# Designing a minibinder against ribosomal protein L22

The target was 50S ribosomal protein L22 from Spirochaetota.

Target sequence: MKSRAIEKFIRVSQSKVLRYSREIPPGTLLNDAINRLTFINTKGAKVVKKALESAKANMINIATTHNIDVDDSTFTVEKVSVLKAPSYRRLRPRGRGHADIIQKRNSHIVVEVSDERSKKGEARGN

Starting binder sequence: MSPEDRRQLRILLRFYLEANQENRENLAIIRRRIAASGGARRARFERVERSDLRQIAKNERGIAEVRAMLAQ

This is the structural model for those sequences.
Amino acid sequence: MKSRAIEKFIRVSQSKVLRYSREIPPGTLLNDAINRLTFINTKGAKVVKKALESAKANMINIATTHNIDVDDSTFTVEKVSVLKAPSYRRLRPRGRGHADIIQKRNSHIVVEVSDERSKKGEARGN
Amino acid sequence: MSPEDRRQLRILLRFYLEANQENRENLAIIRRRIAASGGARRARFERVERSDLRQIAKNERGIAEVRAMLAQ
Repeated sequence: MKSRAIEKFIRVSQSKVLRYSREIPPGTLLNDAINRLTFINTKGAKVVKKALESAKANMINIATTHNIDVDDSTFTVEKVSVLKAPSYRRLRPRGRGHADIIQKRNSHIVVEVSDERSKKGEARGN
Repeated sequence: MSPEDRRQLRILLRFYLEANQENRENLAIIRRRIAASGGARRARFERVERSDLRQIAKNERGIAEVRAMLAQ
């Protein structure tokens, strides 16, 4: 059984998010991955953690839809994909009649999670 | 926009399209479960239905954004 979550993040570059995706190799237990990122107080780690938590909730919803009993302690991270989104420009007002132009970077993170017993698309039950 | 950026946008579009196809399939199933249930079980299924609908709407916005960028 598999799920994925796609999260869009404003003001986080692809390179910053990729740094933390490397700490979650394929096959890492989902709860262990969430716990590792909880101890890293950066925006990049928080966005990866949010995506993992969303994928966990999606997995539980999919199990409910298909009437499958699941235990989140067996969920594993299969893949963390970090995709660049086009940047945008934003004016930042200054109090002296001037405005700075700042470039805002976006990234998208796709997290794929599976249940260890249902890896490669097999369900644990009917 | 660089060729690599364009490639990454096409990959993202594919993820969105696949995710929404899965969401629509699951939505059809959960709606059948809702129709066959009552009480607390029905309420639980209705929460899943709302989540599926939110995910579909979010992903449709993402698809529209990515398609607009690719059309440049």

All structures and outcomes here were predicted computationally, and none has been tested by experiment.

## The target's helix and strands

The first design combined Y16K, N26L and V48P and was a much poorer predicted binder than the starting sequence. Binder Y16 had rested against target I6 and hydrogen-bonded to target H108, whereas lysine only grazed them. Leucine at 26 traded a hydrogen bond to target H66 for nonpolar contact with target I62 and T65. Proline at 48 kept contact with target T64, lost target N61, and may have distorted the binder's second helix. Any of these could have contributed, and the starting sequence remained the current lead.

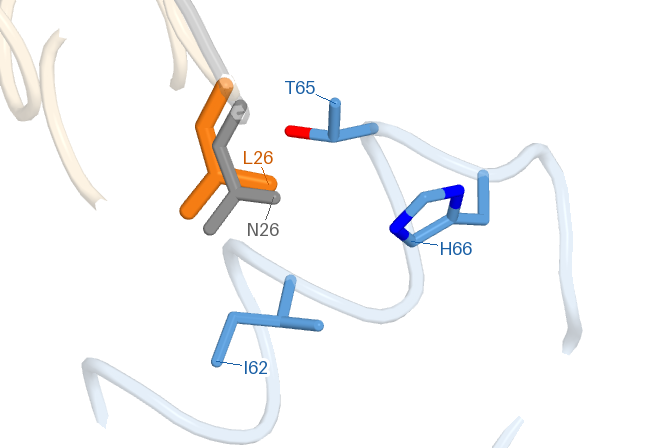
N26L is shown near target I62, T65 and H66, with the old side chain in gray, the new one in orange and target residues in blue. Each close-up shows one of several predicted models, with close polar atoms joined by dashes; the discussion ignores those that don't recur across predictions.

With R33E alone, predicted binding was sharply reduced. R33, in the binder's first helix, had lain against target T65 and hydrogen-bonded to its backbone. The variant could not be placed reliably on the target, so its contacts are unknown. Glutamate is shorter and cannot donate a hydrogen bond to a backbone carbonyl, which probably cost this anchor.

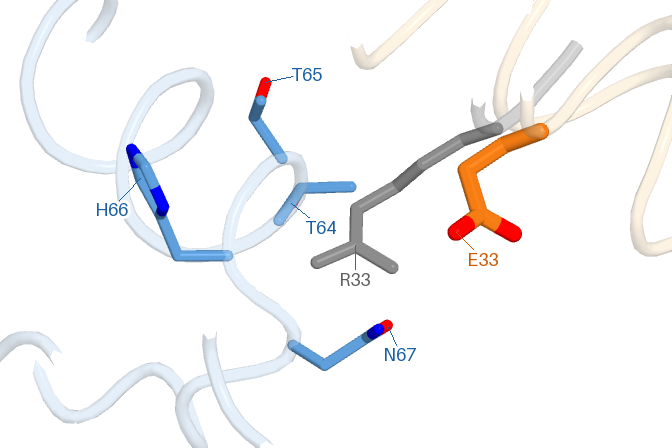
R33E is shown beside target T64, T65, H66 and N67.

Together, D5Q, Q8L and Y16Q weakened the modelled interaction. Binder D5 had formed a salt bridge with target K84, and neutral glutamine only brushed that area. Leucine at 8 still touched target K84 but could not reproduce the hydrogen bond from Q8 to its backbone. Glutamine at 16 left target I6 and H108 for target K8. Losing both polar links to target K84 is a plausible cause, though the tyrosine was removed at the same time.

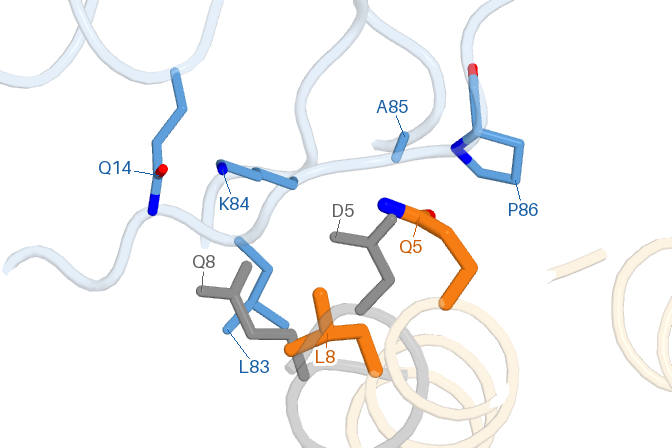
Q8L and D5Q are shown with target L83, K84, A85 and P86.

## Around target T64 and T65

F45W was predicted to be very damaging. F45, in the binder's second helix, had sat against target T64, and no dependable bound arrangement emerged with tryptophan. Both residues are aromatic, so the larger ring may simply not have fitted.

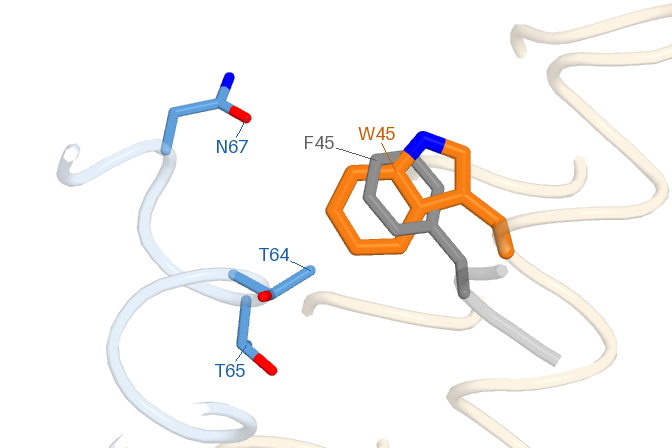
F45W is shown near target T64, T65 and N67.

Predicted affinity also decreased steeply with I30H. Binder I30 had made a nonpolar contact with target T65, while the histidine variant's position on the target was too uncertain to interpret. A rigid, polar ring was probably a poor match for a site that had held an aliphatic side chain.

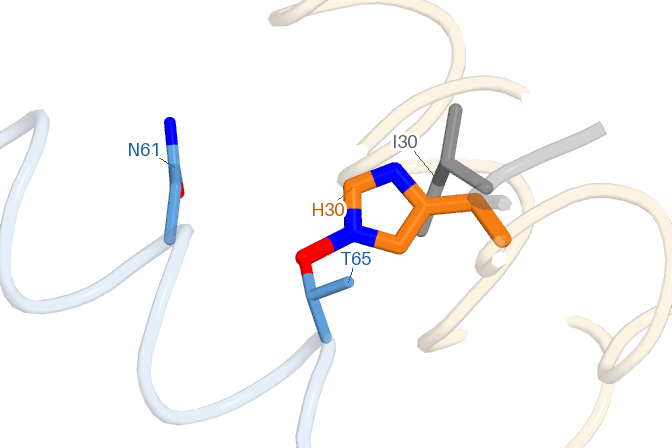
I30H is shown with target N61 and T65.

The combination of R44T, F45Q and V48Y gave a far poorer predicted binder. All three original residues had leaned on target T64, with V48 also reaching target N61. The substitutions shortened one side chain, made another polar and enlarged the third, and the model found no convincing complex. Reshaping the whole surface facing target T64 probably explains this, but no single substitution could be blamed.

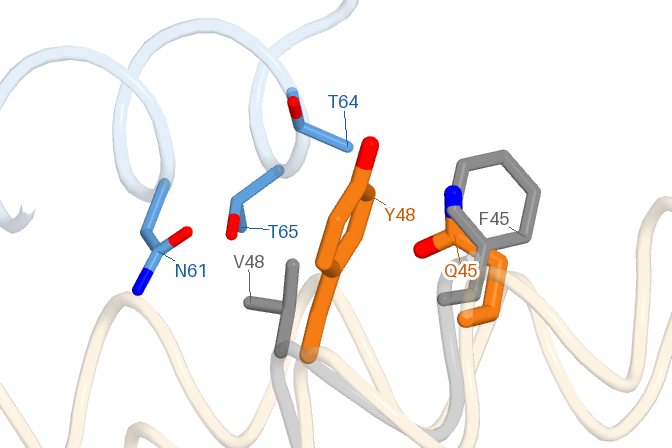
V48Y and F45Q, laid onto the current lead's pose, are shown with target N61, T64 and T65.

## Target K8, K84 and H66

Q8N improved predicted binding and became part of the current lead. Asparagine, one methylene shorter than glutamine, kept the hydrogen bond to the backbone of target K84 and added contact with target L83. Its neighbours rearranged as well: binder E4 reached target K84, binder L9 moved from target P86 to F9, and binder L12 moved from target L83 to K8. Binder F15 also lost target L83. The shorter amide may have seated the first helix more snugly against this strand.

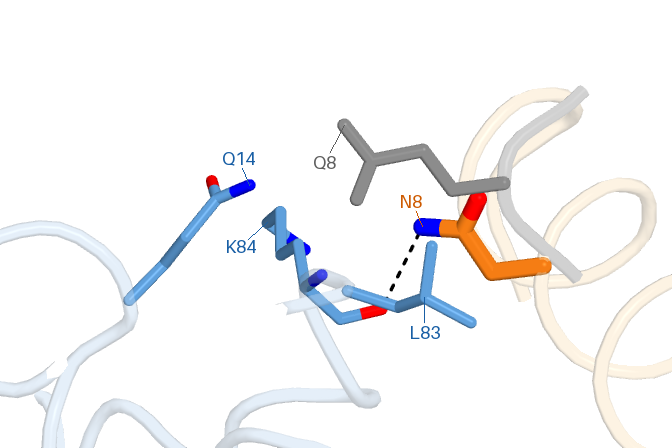
Q8N is shown beside target Q14, L83 and K84.

Adding D5S, L12Y and Y16K to that lead made the modelled interaction much weaker. Serine at 5 still touched target P86 but gave up the salt bridge to target K84. Tyrosine at 12 retained target K8 and exchanged target H108 for I6. Binder Y16 had by now been lying against target I6 and K8, and lysine kept only I6. Removing a negative charge and adding a positive one probably suited this lysine-bearing surface badly, although the bulkier residue at 12 may also have mattered.

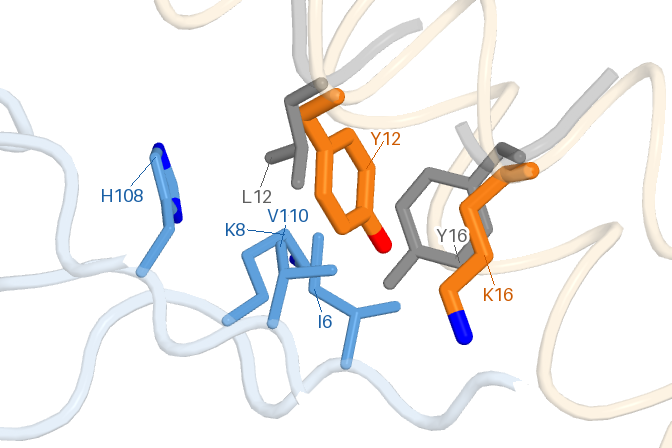
L12Y and Y16K are shown with target I6, K8, H108 and V110.

A design carrying N26E, I29L and R33K showed a large decrease in predicted affinity. Glutamate at 26 touched target I62 and lost the hydrogen bond to target H66, while leucine at 29 maintained the contact with target T65. Lysine at 33 preserved the charge but only skimmed target T65 and N67, without arginine's backbone hydrogen bond. The lost hydrogen bonds are the likeliest explanation, and positive charge alone did not hold the contact at 33.

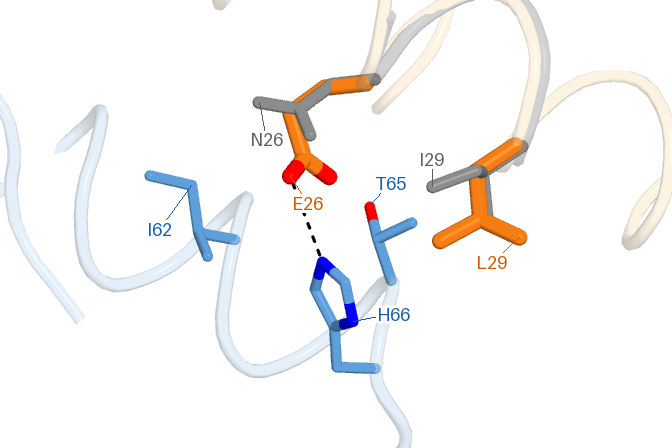
N26E and I29L are shown near target I62, T65 and H66.

On its own, N26L was predicted to be damaging. Leucine again settled against target I62 and T65 in place of the hydrogen bond to target H66, and binder R33 lost its close fit against target T65. This isolated result suggests that asparagine's polar link was worth more than added hydrophobic contact.

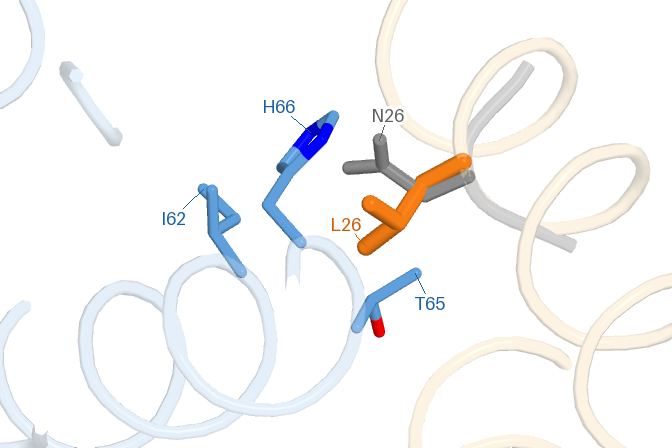
N26L is shown with target I62, T65 and H66.

A36S left predicted binding essentially unchanged. Neither alanine nor serine at this position in the binder's first helix made lasting contact with the target, so the added hydroxyl had no evident partner. The current lead kept alanine.

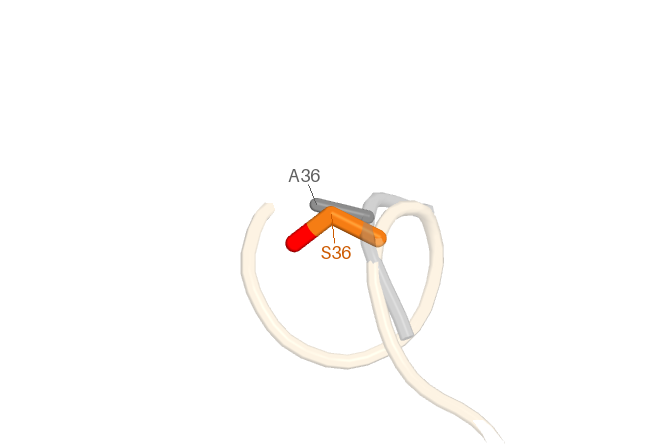
A36S is shown with no target residue close enough to be drawn.

## From the target's R4 strand to its helix

F15L, I29V and G62E together produced a better predicted binder, and all three joined N8 in the current lead. Binder F15 had been touching only target V110, whereas leucine reached target R4, I6 and V110. Valine at 29 preserved the contact with target T65. In the second helix, G62 had hardly reached target K8, but glutamate lay along it and formed a salt bridge, and binder V66 joined in. The gain came despite losing contacts that included binder I11 with target L83 and the salt bridge from binder E22 to target R4. A better fit at 15, fuller coverage of target K8 and replacement of a helix-weakening glycine are all possible causes.

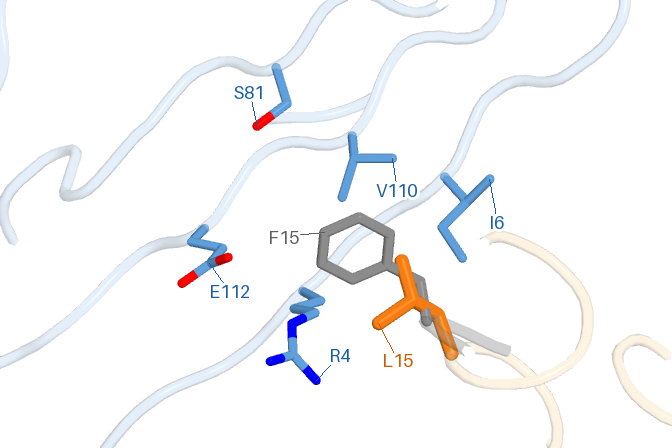
F15L is shown among target R4, I6, S81, V110 and E112.

Predicted binding was greatly reduced by L15M, R33H and R41M. Methionine at 15 kept only target V110, and methionine at 41 lost arginine's faint contact with target N67. Histidine at 33 retained both the contact with target T65 and the backbone hydrogen bond. The binder shifted as a whole, however, separating binder E4 and D5 from target K84 and binder N8 from target L83. The contacts did not reveal which substitution drove that shift.

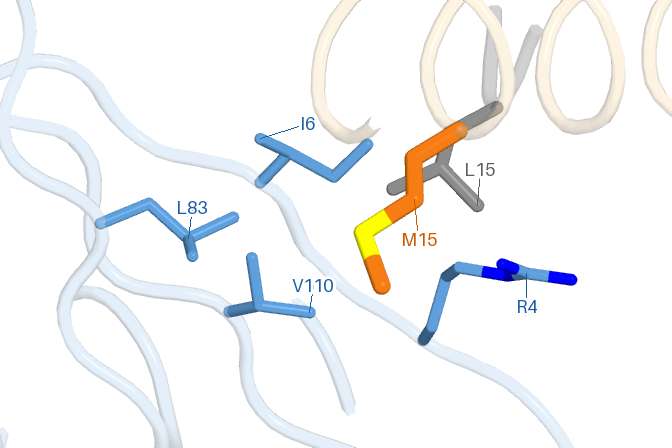
L15M is shown with target R4, I6, L83 and V110.

E4D, L12P and Y16P made a far poorer predicted binder, with no trustworthy placement on the target. Binder E4 had touched target K84, binder L12 had covered target K8 and H108, and binder Y16 had covered target I6 and K8. Proline lacks the backbone NH needed for helical hydrogen bonding, so two prolines a turn apart probably disrupted the first helix. The effect of E4D could not be separated.

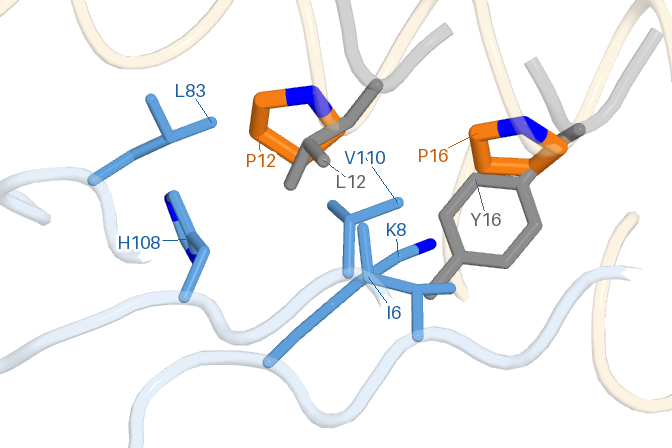
L12P and Y16P are shown with target I6, K8, L83, H108 and V110.

The modelled interaction got weaker with N8L. Leucine made only glancing contact with target K84, losing asparagine's backbone hydrogen bond and its contact with target L83. The salt bridge from binder D5 to target K84 also disappeared, and a renewed hydrogen bond from binder Y16 to target H108 did not compensate. Since the residues are similar in size, the amide probably mattered as well as the short reach.

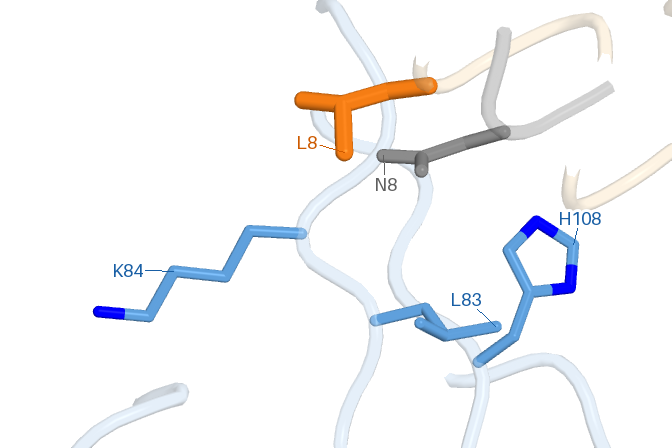
N8L is shown beside target L83, K84 and H108.

Y16E decreased predicted affinity. Glutamate stayed against target I6 and formed a salt bridge with target K8, where tyrosine had offered a broad ring. However, binder E65 lost its own salt bridge to that lysine. The new charge apparently just displaced an existing partner while giving up aromatic surface.

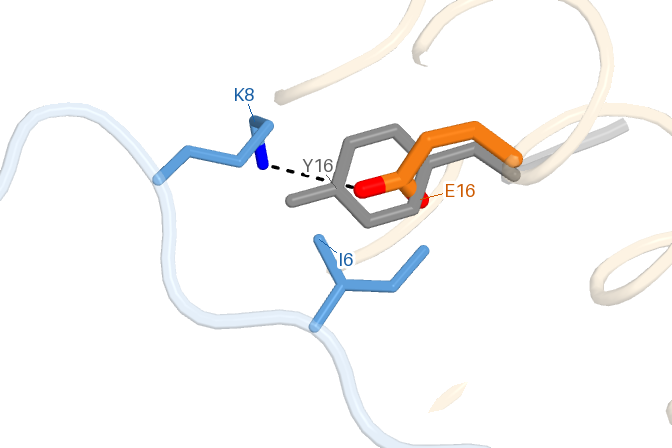
Y16E is shown with target I6 and K8.

E62Q was predicted to be tolerated, with no clear change, and the current lead kept glutamate. Glutamine still lay along target K8 and replaced the salt bridge with a hydrogen bond. A polar side chain of this length therefore seemed sufficient, with or without the charge.

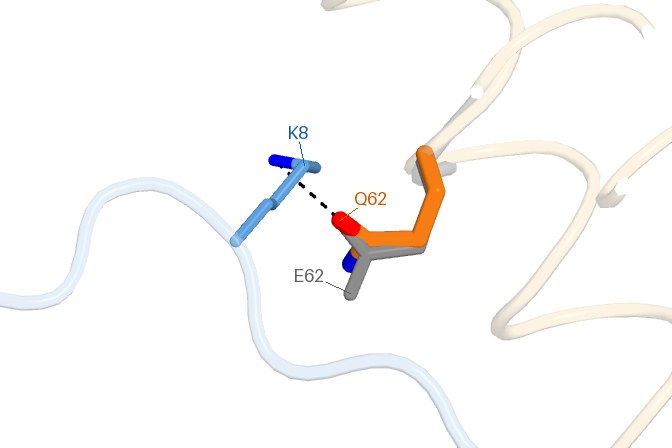
E62Q is shown next to target K8.

With E18A, I30M and R41K, predicted binding was about the same, and the substitutions were not carried forward. Alanine at 18 removed a salt bridge to target R4, and lysine at 41 made no persistent contact. Methionine at 30 kept target T65 and added target T64, while binder R33 and R44, respectively, lost their close fit against those threonines. The salt bridge may have been dispensable, or gains and losses may have cancelled.

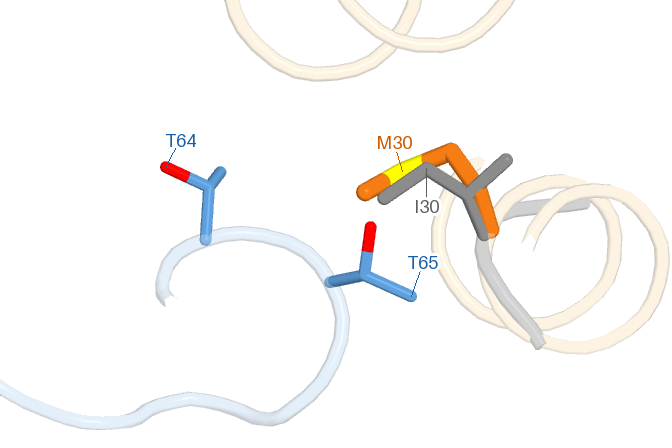
I30M is shown with target T64 and T65.

## What the target wants from a binder

The best design carried Q8N, F15L, I29V and G62E. It was a far better predicted binder than the start, and its interface was modelled with confidence.

Final binder sequence: MSPEDRRNLRILLRLYLEANQENRENLAVIRRRIAASGGARRARFERVERSDLRQIAKNEREIAEVRAMLAQ

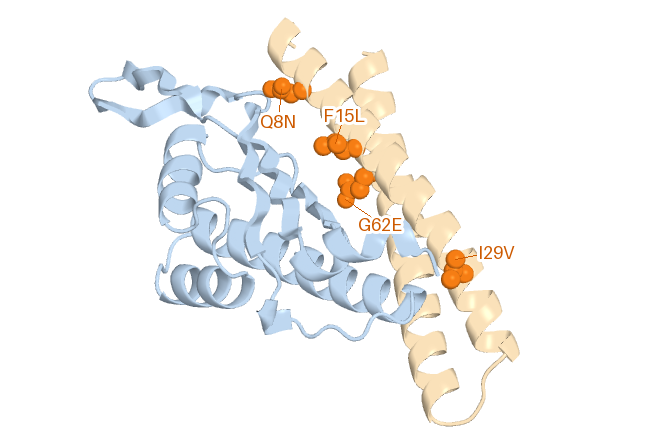
The whole final complex is shown with the target in pale blue, the binder in pale orange and the side chains that differ from the start as orange spheres.

On the target's strands, the predictions favor a short amide at binder position 8 to hydrogen-bond with the backbone of target K84. An aspartate at binder position 5 adds a salt bridge, though it was never changed alone. Binder L12, L15 and Y16 cover target I6, K8, H108 and V110, with tyrosine preferred to every replacement tried at 16 and leucine at 15 supported only in combination. Target K8 accepts glutamate or glutamine at binder position 62, alongside binder E65.

Around the target's helix, the predictions favor binder N26 for target H66 and binder R33 for the backbone of target T65. Nonpolar, nonaromatic side chains at binder positions 29 and 30 suit target T65, while binder R44, F45 and V48 hold target T64. Binder position 36 appears tolerant, and 18 and 41 may be too.

The predictions argue against prolines within the helices, leucine in place of the amides at binder positions 8 and 26, glutamate at 16 or 33, histidine at 30 and tryptophan at 45.